User: The target is a DUF3558 domain-containing protein from Mycobacteriales: MMDVGGRVSVSAIAAGVMLAGSLAAPGIASADEILPTGPNGVTYIRTESGRTLCGIEGDAVNCTVQFVNPPVASSGDIANSVTLNQNGSLTYLAADLGVIDPPHTVRYDQTYIANGWAVEAFEDGTRFTNNRTNEGFWVSVTDVNALGQM

The starting nanobody, numbered sequentially along its chain, is: EVQLVESGGGLVQPGGSLTLSCAASGFTFEDYQMAWYRQAPGKKRELVAGISSYGFTFLMDSVKGRFTISRDNAKNSVYLQMNSLRAEDTAVYYCATSKSFFSLFSEDYLDLWGQGTLVTVSS

Structure prediction before any mutation:
């Protein structure tokens, strides 16, 4: 597995521990996992529960969510998905967008980097932060919130 | 010059069919995602259909089963085949584009819009 560096805060995933003098190696902070991008420029992820499935592009993230209390999309239909824009806005949709590549399962309490977004998965939701604009979002089956700049 | 030009609109009876075309120029068409929006009198502009640069398509529920979207990269064109037309399909139809597939879902984030073509469904 190419990206098995575990949960990390430093990017040198495959780098071995090279120590001068003393062994600090086992305590080296692990780097955030960088997720691969598919041939169409999208990284697909799913949560461990499988209730949230997202496609991640540089400008936007779209998540299909099994909402507990689904919001109404601008079309007037019951929404099944939300788009998170790099500028901090949200758009709810009722659409079947499909998944082109197999999604990567994001593990709880880990941070991933995908297409310039930081993705932090938790049992009760997932946080997305656009690394260029610093706009953050919370996505869960119970609510979705724009968090503002982080 | 960078532009999108729609054509194929007109007057049609309920149950009839039309094919809309959108010709693109001045940019690398095959790398862009394409959408059709429509605006009926007195209503907000709404998404109808979209197609990715790699050929993935979606249709909104109101037109699913009646409309088909397609593209021809050799002709720098996207098409909307509209069948079983209804009075509520009467609208100005707009072609629009974005670099991002997911940005097709919000009209505020589309990079370029055509001028529109009128479709009237009336007996």
């Amino acid at each position: 597995m190419m990206d098995v560096g575990g949960r990390v805060s430093v990017s040198a995933i495959a780098a071995g521990v090279m120590l001068a003098g003393s062994l600090a190696a086992p305590g080296i902070a692990s780097a955030d996992e960088i997720l691969p991008t598919g041939p169409n420029g999208v990284t697909y992820i799913r949560t461990e529960s499988g209730r949230t499935l997202c496609g991640i592009e540089g400008d936007a993230v779209n998540c299909t969510v099994q909402f507990v209390n689904p919001p109404v999309a601008s079309s007037g239909d019951i929404a099944n998905s939300v788009t998170l824009n790099q500028n901090g806005s949200l758009t709810y949709l009722a659409a079947d967008l499909g998944v082109i590549d197999p999604p990567h399962t994001v593990r709880y309490d880990q941070t991933y980097i995908a297409n310039g977004w930081a993705v932090e998965a938790f049992e009760d939701g997932t946080r997305f932060t656009n690394n260029r604009t610093n706009e953050g979002f919370w996505v869960s089956v119970t609510d979705v919130n724009a968090l503002g700049q982080m | 010059e960078v532009q999108l030009v729609e054509s194929g609109g007109g007057l049609v009876q309920p149950g009839g069919s039309l094919t809309l075309s959108c010709a693109a120029s001045g940019f690398t068409f095959e790398d862009y995602q394409m959408a059709w929006y429509r605006q009926a009198p007195g209503k907000k502009r709404e998404l109808v259909a979209g197609i990715s640069s790699y050929g993935f398509t979606f249709l909104m529920d109101s037109v699913k089963g009646r409309f088909t979207i397609s593209r021809d990269n050799a002709k720098n064109s996207v098409y909307l085949q509209m069948n079983s037309l209804r009075a509520e399909d009467t609208a100005v139809y707009y072609c629009a584009t974005s670099k991002s597939f997911f940005s097709l879902f919000s009209e505020d984030y589309l990079d370029l819009w055509g001028q529109g073509t009128l479709v009237t469904v009336s007996s």

Expert: All structures and outcomes here are computed predictions, untested by experiment.

User: In the binder's CDR3, S103 has no steady target contact and S106 grazes target T91. What do S103R and S106K do together?

Expert: They give a large predicted loss, and the binder cannot be placed confidently. Two long, positive side chains may crowd the interface.

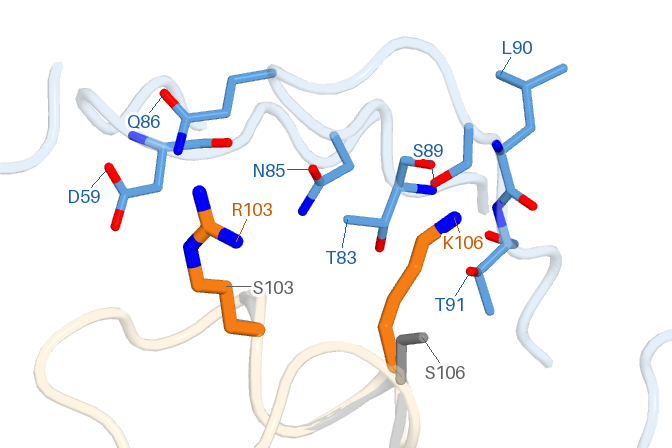
S103R and S106K overlaid on the baseline pose near target D59, N85 and T91, with old side chains gray, new ones orange and target residues blue. Here and below, any dashes link polar atoms that lie close in one sampled model; the text counts only contacts that most of the models share.

User: Binder F105 in CDR3 rests against target L93 and L97. What about F105Y?

Expert: The predicted effect is strongly negative, with no reliable pose. Tyrosine adds only a hydroxyl, which is probably costly to bury beside these leucines.

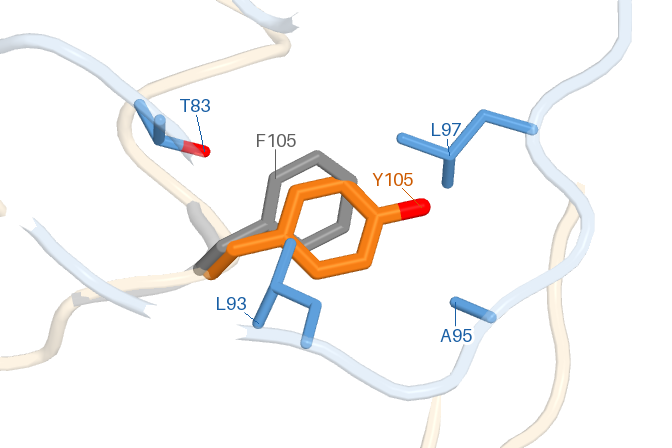
F105Y overlaid on the baseline pose near target L93, A95 and L97.

User: Binder F56 in CDR2 touches target L97 and I100. What if F56Y accompanies F105H at the leucine patch?

Expert: A large loss is predicted, and the pose is uncertain. Polar histidine may suit the leucines poorly, but the pair does not separate the two mutations.

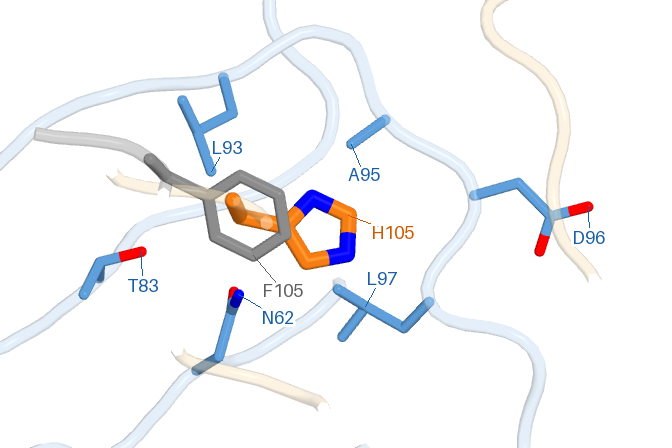
F105H near target N62, L93 and L97.

User: Binder Y54 in CDR2 touches target N40. In CDR3, F102 lies against target V42, G55, E57, A60 and N62, with a backbone hydrogen bond to E57, while Y109 touches target N85 and hydrogen-bonds to S89. How do Y54L, F102Q and Y109T fare?

Expert: This variant shows a large predicted loss and has no dependable pose. Removing three aromatic rings probably sacrifices packing.

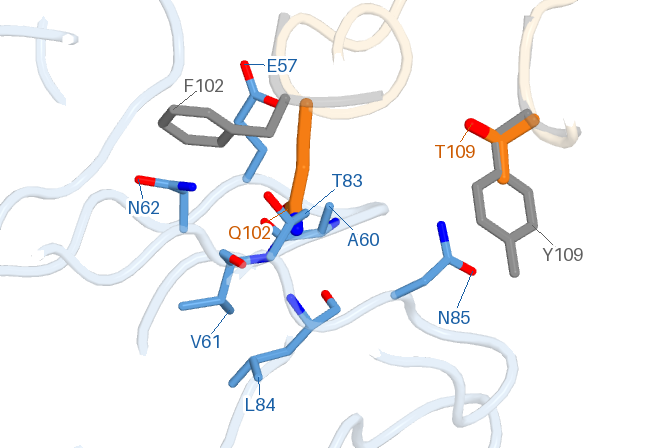
F102Q and Y109T overlaid on the baseline pose near target E57, N62 and N85.

User: Binder F101 hydrogen-bonds through its backbone to target E57. What about F101Y with Y54F and F102L?

Expert: The predicted effect is strongly negative, leaving the contacts unresolved. Leucine may not fill the space F102 occupies, though either other mutation could contribute.

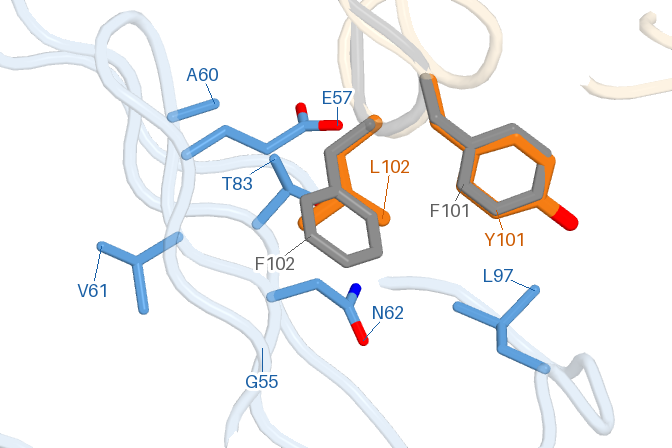
F102L and F101Y overlaid on the baseline pose near target G55, E57 and N62.

User: And Y54R, F101E and Y109F, at positions touching target N40, E57 and S89 respectively?

Expert: The predicted loss is large, with no trustworthy placement. Glutamate might be repelled by target E57, and phenylalanine lacks tyrosine's hydrogen-bonding hydroxyl.

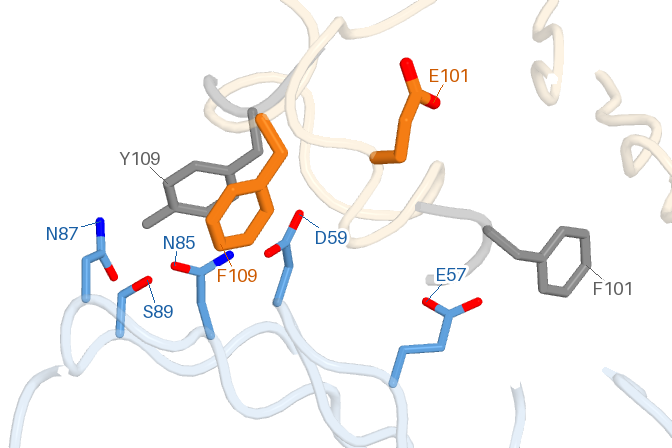
Y109F and F101E overlaid on the baseline pose near target E57, N85 and S89.

User: Binder S100 in CDR3 hydrogen-bonds to target E57 and touches D59. What does S100A do?

Expert: It causes a large predicted loss and an uncertain pose. Alanine probably leaves a methyl group beside two acidic residues with no hydrogen bond to compensate.

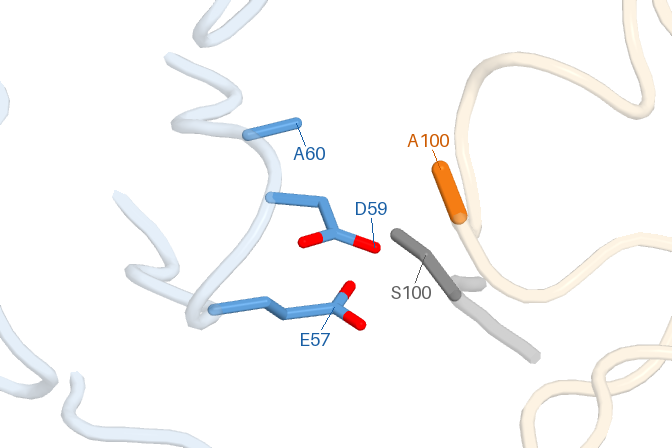
S100A near target E57, D59 and A60.

User: Binder F58 in CDR2 only brushes target D96. What about F58L?

Expert: The predicted effect is positive, and F58L enters the baseline. L58 settles against target A95 and L97, suggesting that a smaller, branched side chain fits this hydrophobic spot better.

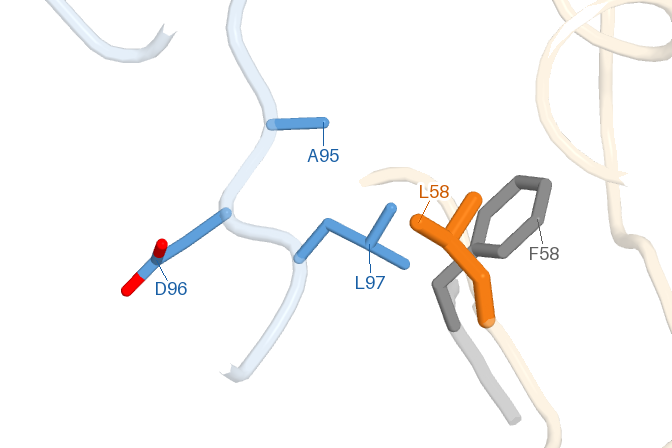
F58L near target A95, D96 and L97.

User: Binder S100 now hydrogen-bonds to target E57 and D59, and binder S103 to D59. What follows from S100G with S103N?

Expert: A predicted gain follows, so both join the baseline. G100 merely grazes target E57, and N103 only skims E57, D59, A60 and N85. These contacts do not explain the gain.

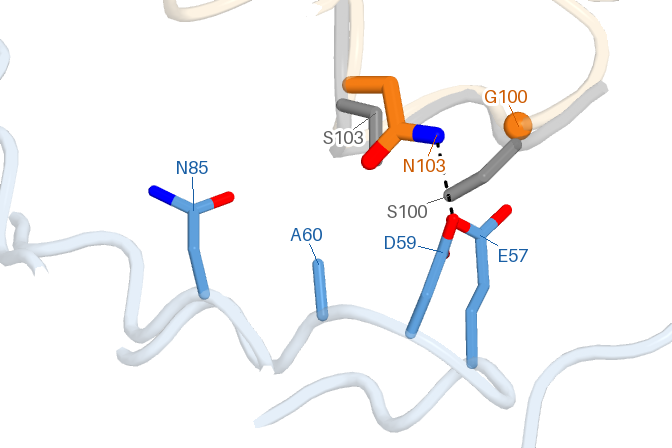
S103N and S100G near target E57, D59 and N85.

User: Binder F56 touches target L97 and G98, G100 grazes target E57, and Y109 meets target N85 and N87 while bonding to S89. What about F56Y, G100S and Y109G?

Expert: They bring a large predicted gain and form the new baseline. Y56 hydrogen-bonds to the backbone of target L97 and touches I100. S100 touches target E57 and bonds to D59, while the G109 backbone bonds to target Q86.

Binder N103 also gains a bond to the Q86 backbone and binder S106 one to target N85, though F105 loses contact with target N62. Glycine may let CDR3 settle closer, but no single mutation can take the credit.

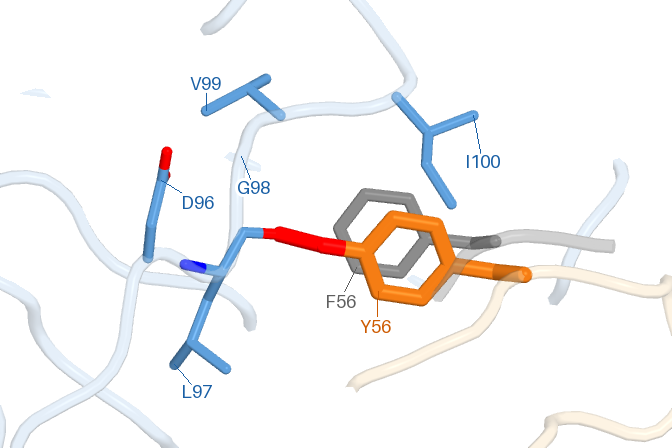
F56Y near target L97, G98 and I100.

User: With Y56 bonded to target L97, F105 on the leucines and G109 bonded to target Q86, how do Y56R, F105L and G109Y compare?

Expert: Their predicted effect is strongly negative. R56 keeps the tyrosine's contacts and adds a bond to target Y44, L105 trades target L97 for N62, and Y109 regains target N85 and S89. Binder positions 103 and 109 both let go of Q86, which may outweigh the new contacts.

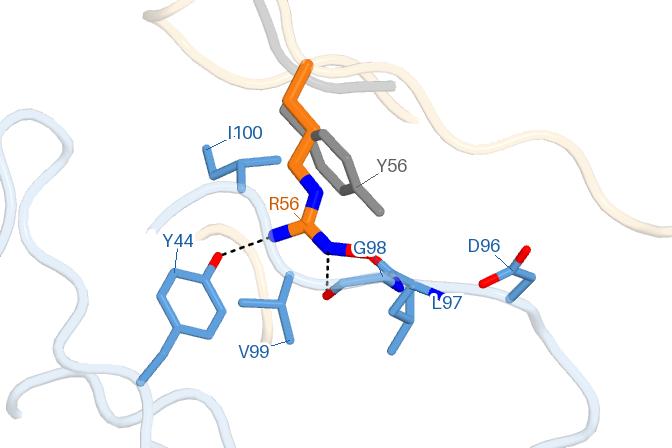
Y56R near target Y44, L97 and I100.

User: Binder S100 and N103 both bond to target D59, and N103 also holds target Q86. What about S100G with N103A?

Expert: The result is a predicted loss. Both new residues make only glancing contact, and binder G109 loses its Q86 bond. Removing these polar side chains probably loosens the surrounding network.

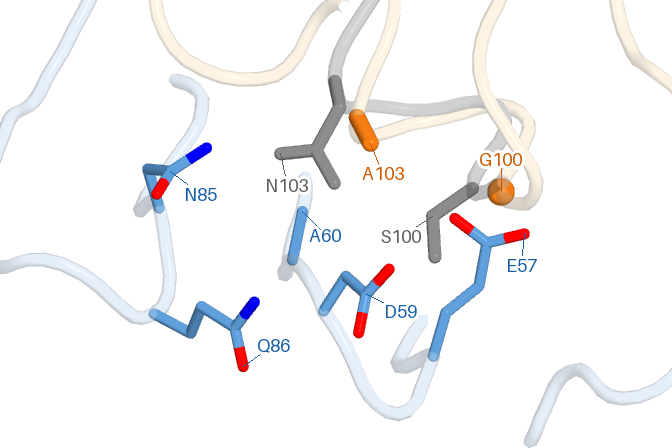
N103A and S100G near target E57, D59 and Q86.

User: Binder D108 in CDR3 hydrogen-bonds to target N85 and S89, and through its backbone to N87. What does D108I do?

Expert: It produces a large predicted loss. I108 scarcely reaches S89, and binder N103 loses its bonds to target D59 and Q86. Aspartate seems to anchor the loop on this polar surface in a way isoleucine cannot.

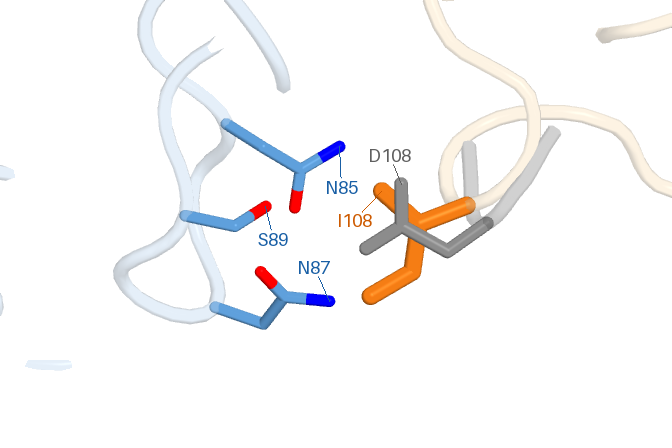
D108I near target N85, N87 and S89.

User: What about G109R alone, where the binder's backbone bonds to target Q86?

Expert: The predicted effect is strongly negative. R109 touches target N85 and bonds to N87, but its Q86 bond disappears, as does the bond from binder S100 to target D59. A bulky side chain here may disturb how the loop sits.

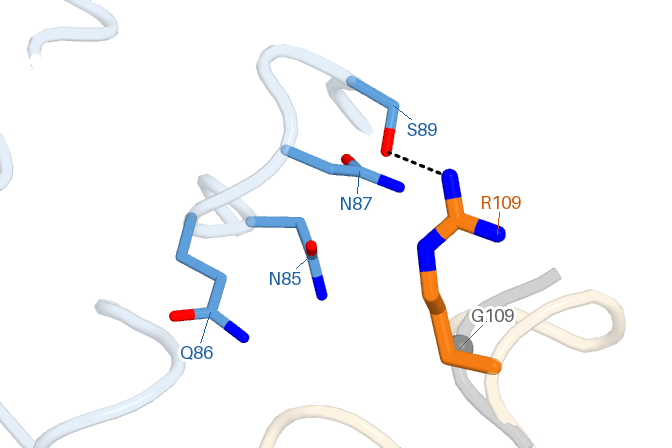
G109R near target N85, Q86 and N87.

User: Binder Y54 now rests on target N40 and I100, while K99 in CDR3 has no steady contact. What about Y54K with K99R?

Expert: The predicted effect is neutral, and the baseline stays. K54 brushes target P39 and N40, and R99 still has no steady partner. New bonds from binder S52 to target N40 and binder Y56 to target D101 may offset lost contacts, including those between N103 and Q86.

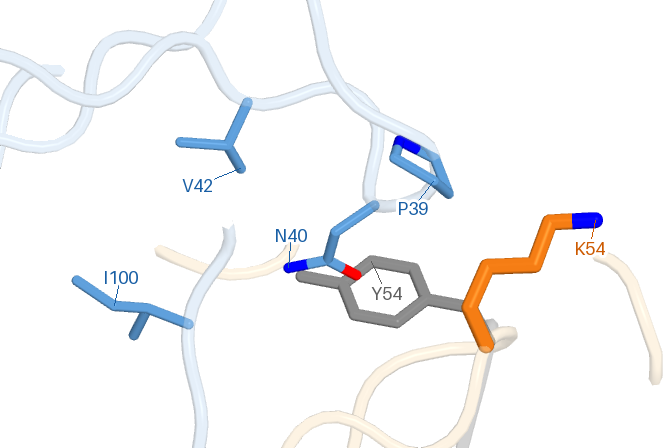
Y54K near target P39, N40 and I100.

User: Binder F105 lies on target L93 and L97, while S106 bonds to target N85 and touches T91. How do F105S and S106D fare?

Expert: A loss is predicted, and the pose shifts. S105 bonds to target T83 and keeps L93 but leaves L97, while D106 keeps N85 but leaves T91. The new bond probably cannot replace the ring's hydrophobic packing.

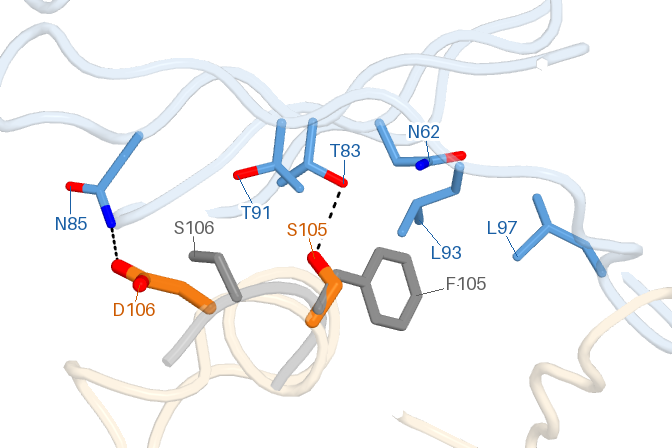
F105S and S106D near target T83, N85, L93 and L97.

User: And N103S alone, where the binder's asparagine links target D59 and Q86?

Expert: The predicted loss is large. S103 makes only faint contact, and binder D108 and G109 lose bonds to target N85, N87 and Q86. Serine appears too short to bridge the two target loops.

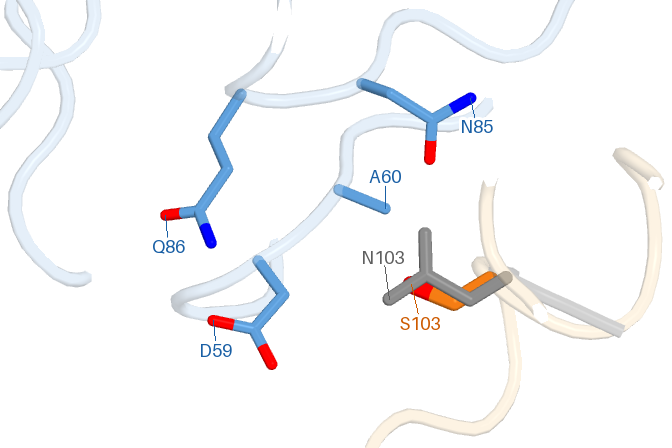
N103S near target D59, N85 and Q86.

User: Which design ranks best overall?

Expert: The baseline carrying F56Y, F58L, S103N and Y109G does, with a large predicted gain over the start and a confidently modelled interface: EVQLVESGGGLVQPGGSLTLSCAASGFTFEDYQMAWYRQAPGKKRELVAGISSYGYTLLMDSVKGRFTISRDNAKNSVYLQMNSLRAEDTAVYYCATSKSFFNLFSEDGLDLWGQGTLVTVSS

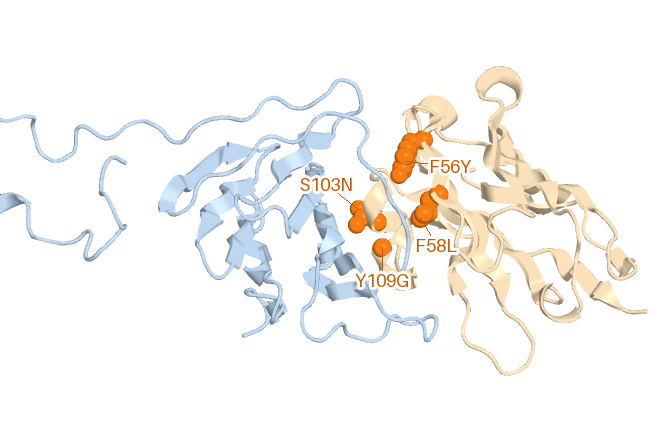
The whole complex, with the target pale blue, the binder pale orange and side chains that differ from the start as orange spheres.

User: What does this target want from a binder?

Expert: The predictions favor hydrophobic cover for target L93, A95, L97 and I100, supplied by binder F105, L58, framework M60 and Y56, which also bonds to the target backbone. They favor keeping binder F102 against target V42, G55 and N62, although its replacements all come with other mutations. The backbones of F101 and F102 hold target E57.

Around target D59 and the stretch from N85 to S89, they favor compact hydrogen-bonding residues in the binder: S100, N103, S106 and D108, with glycine at 109. Binder positions 54 and 99 look more tolerant.

They argue against polar replacements at 105, alanine at 100, and long positive residues at 103 and 106 together. Once the polar network is in place, they also disfavor a shorter residue at 103, a hydrophobic one at 108 and bulk at 109.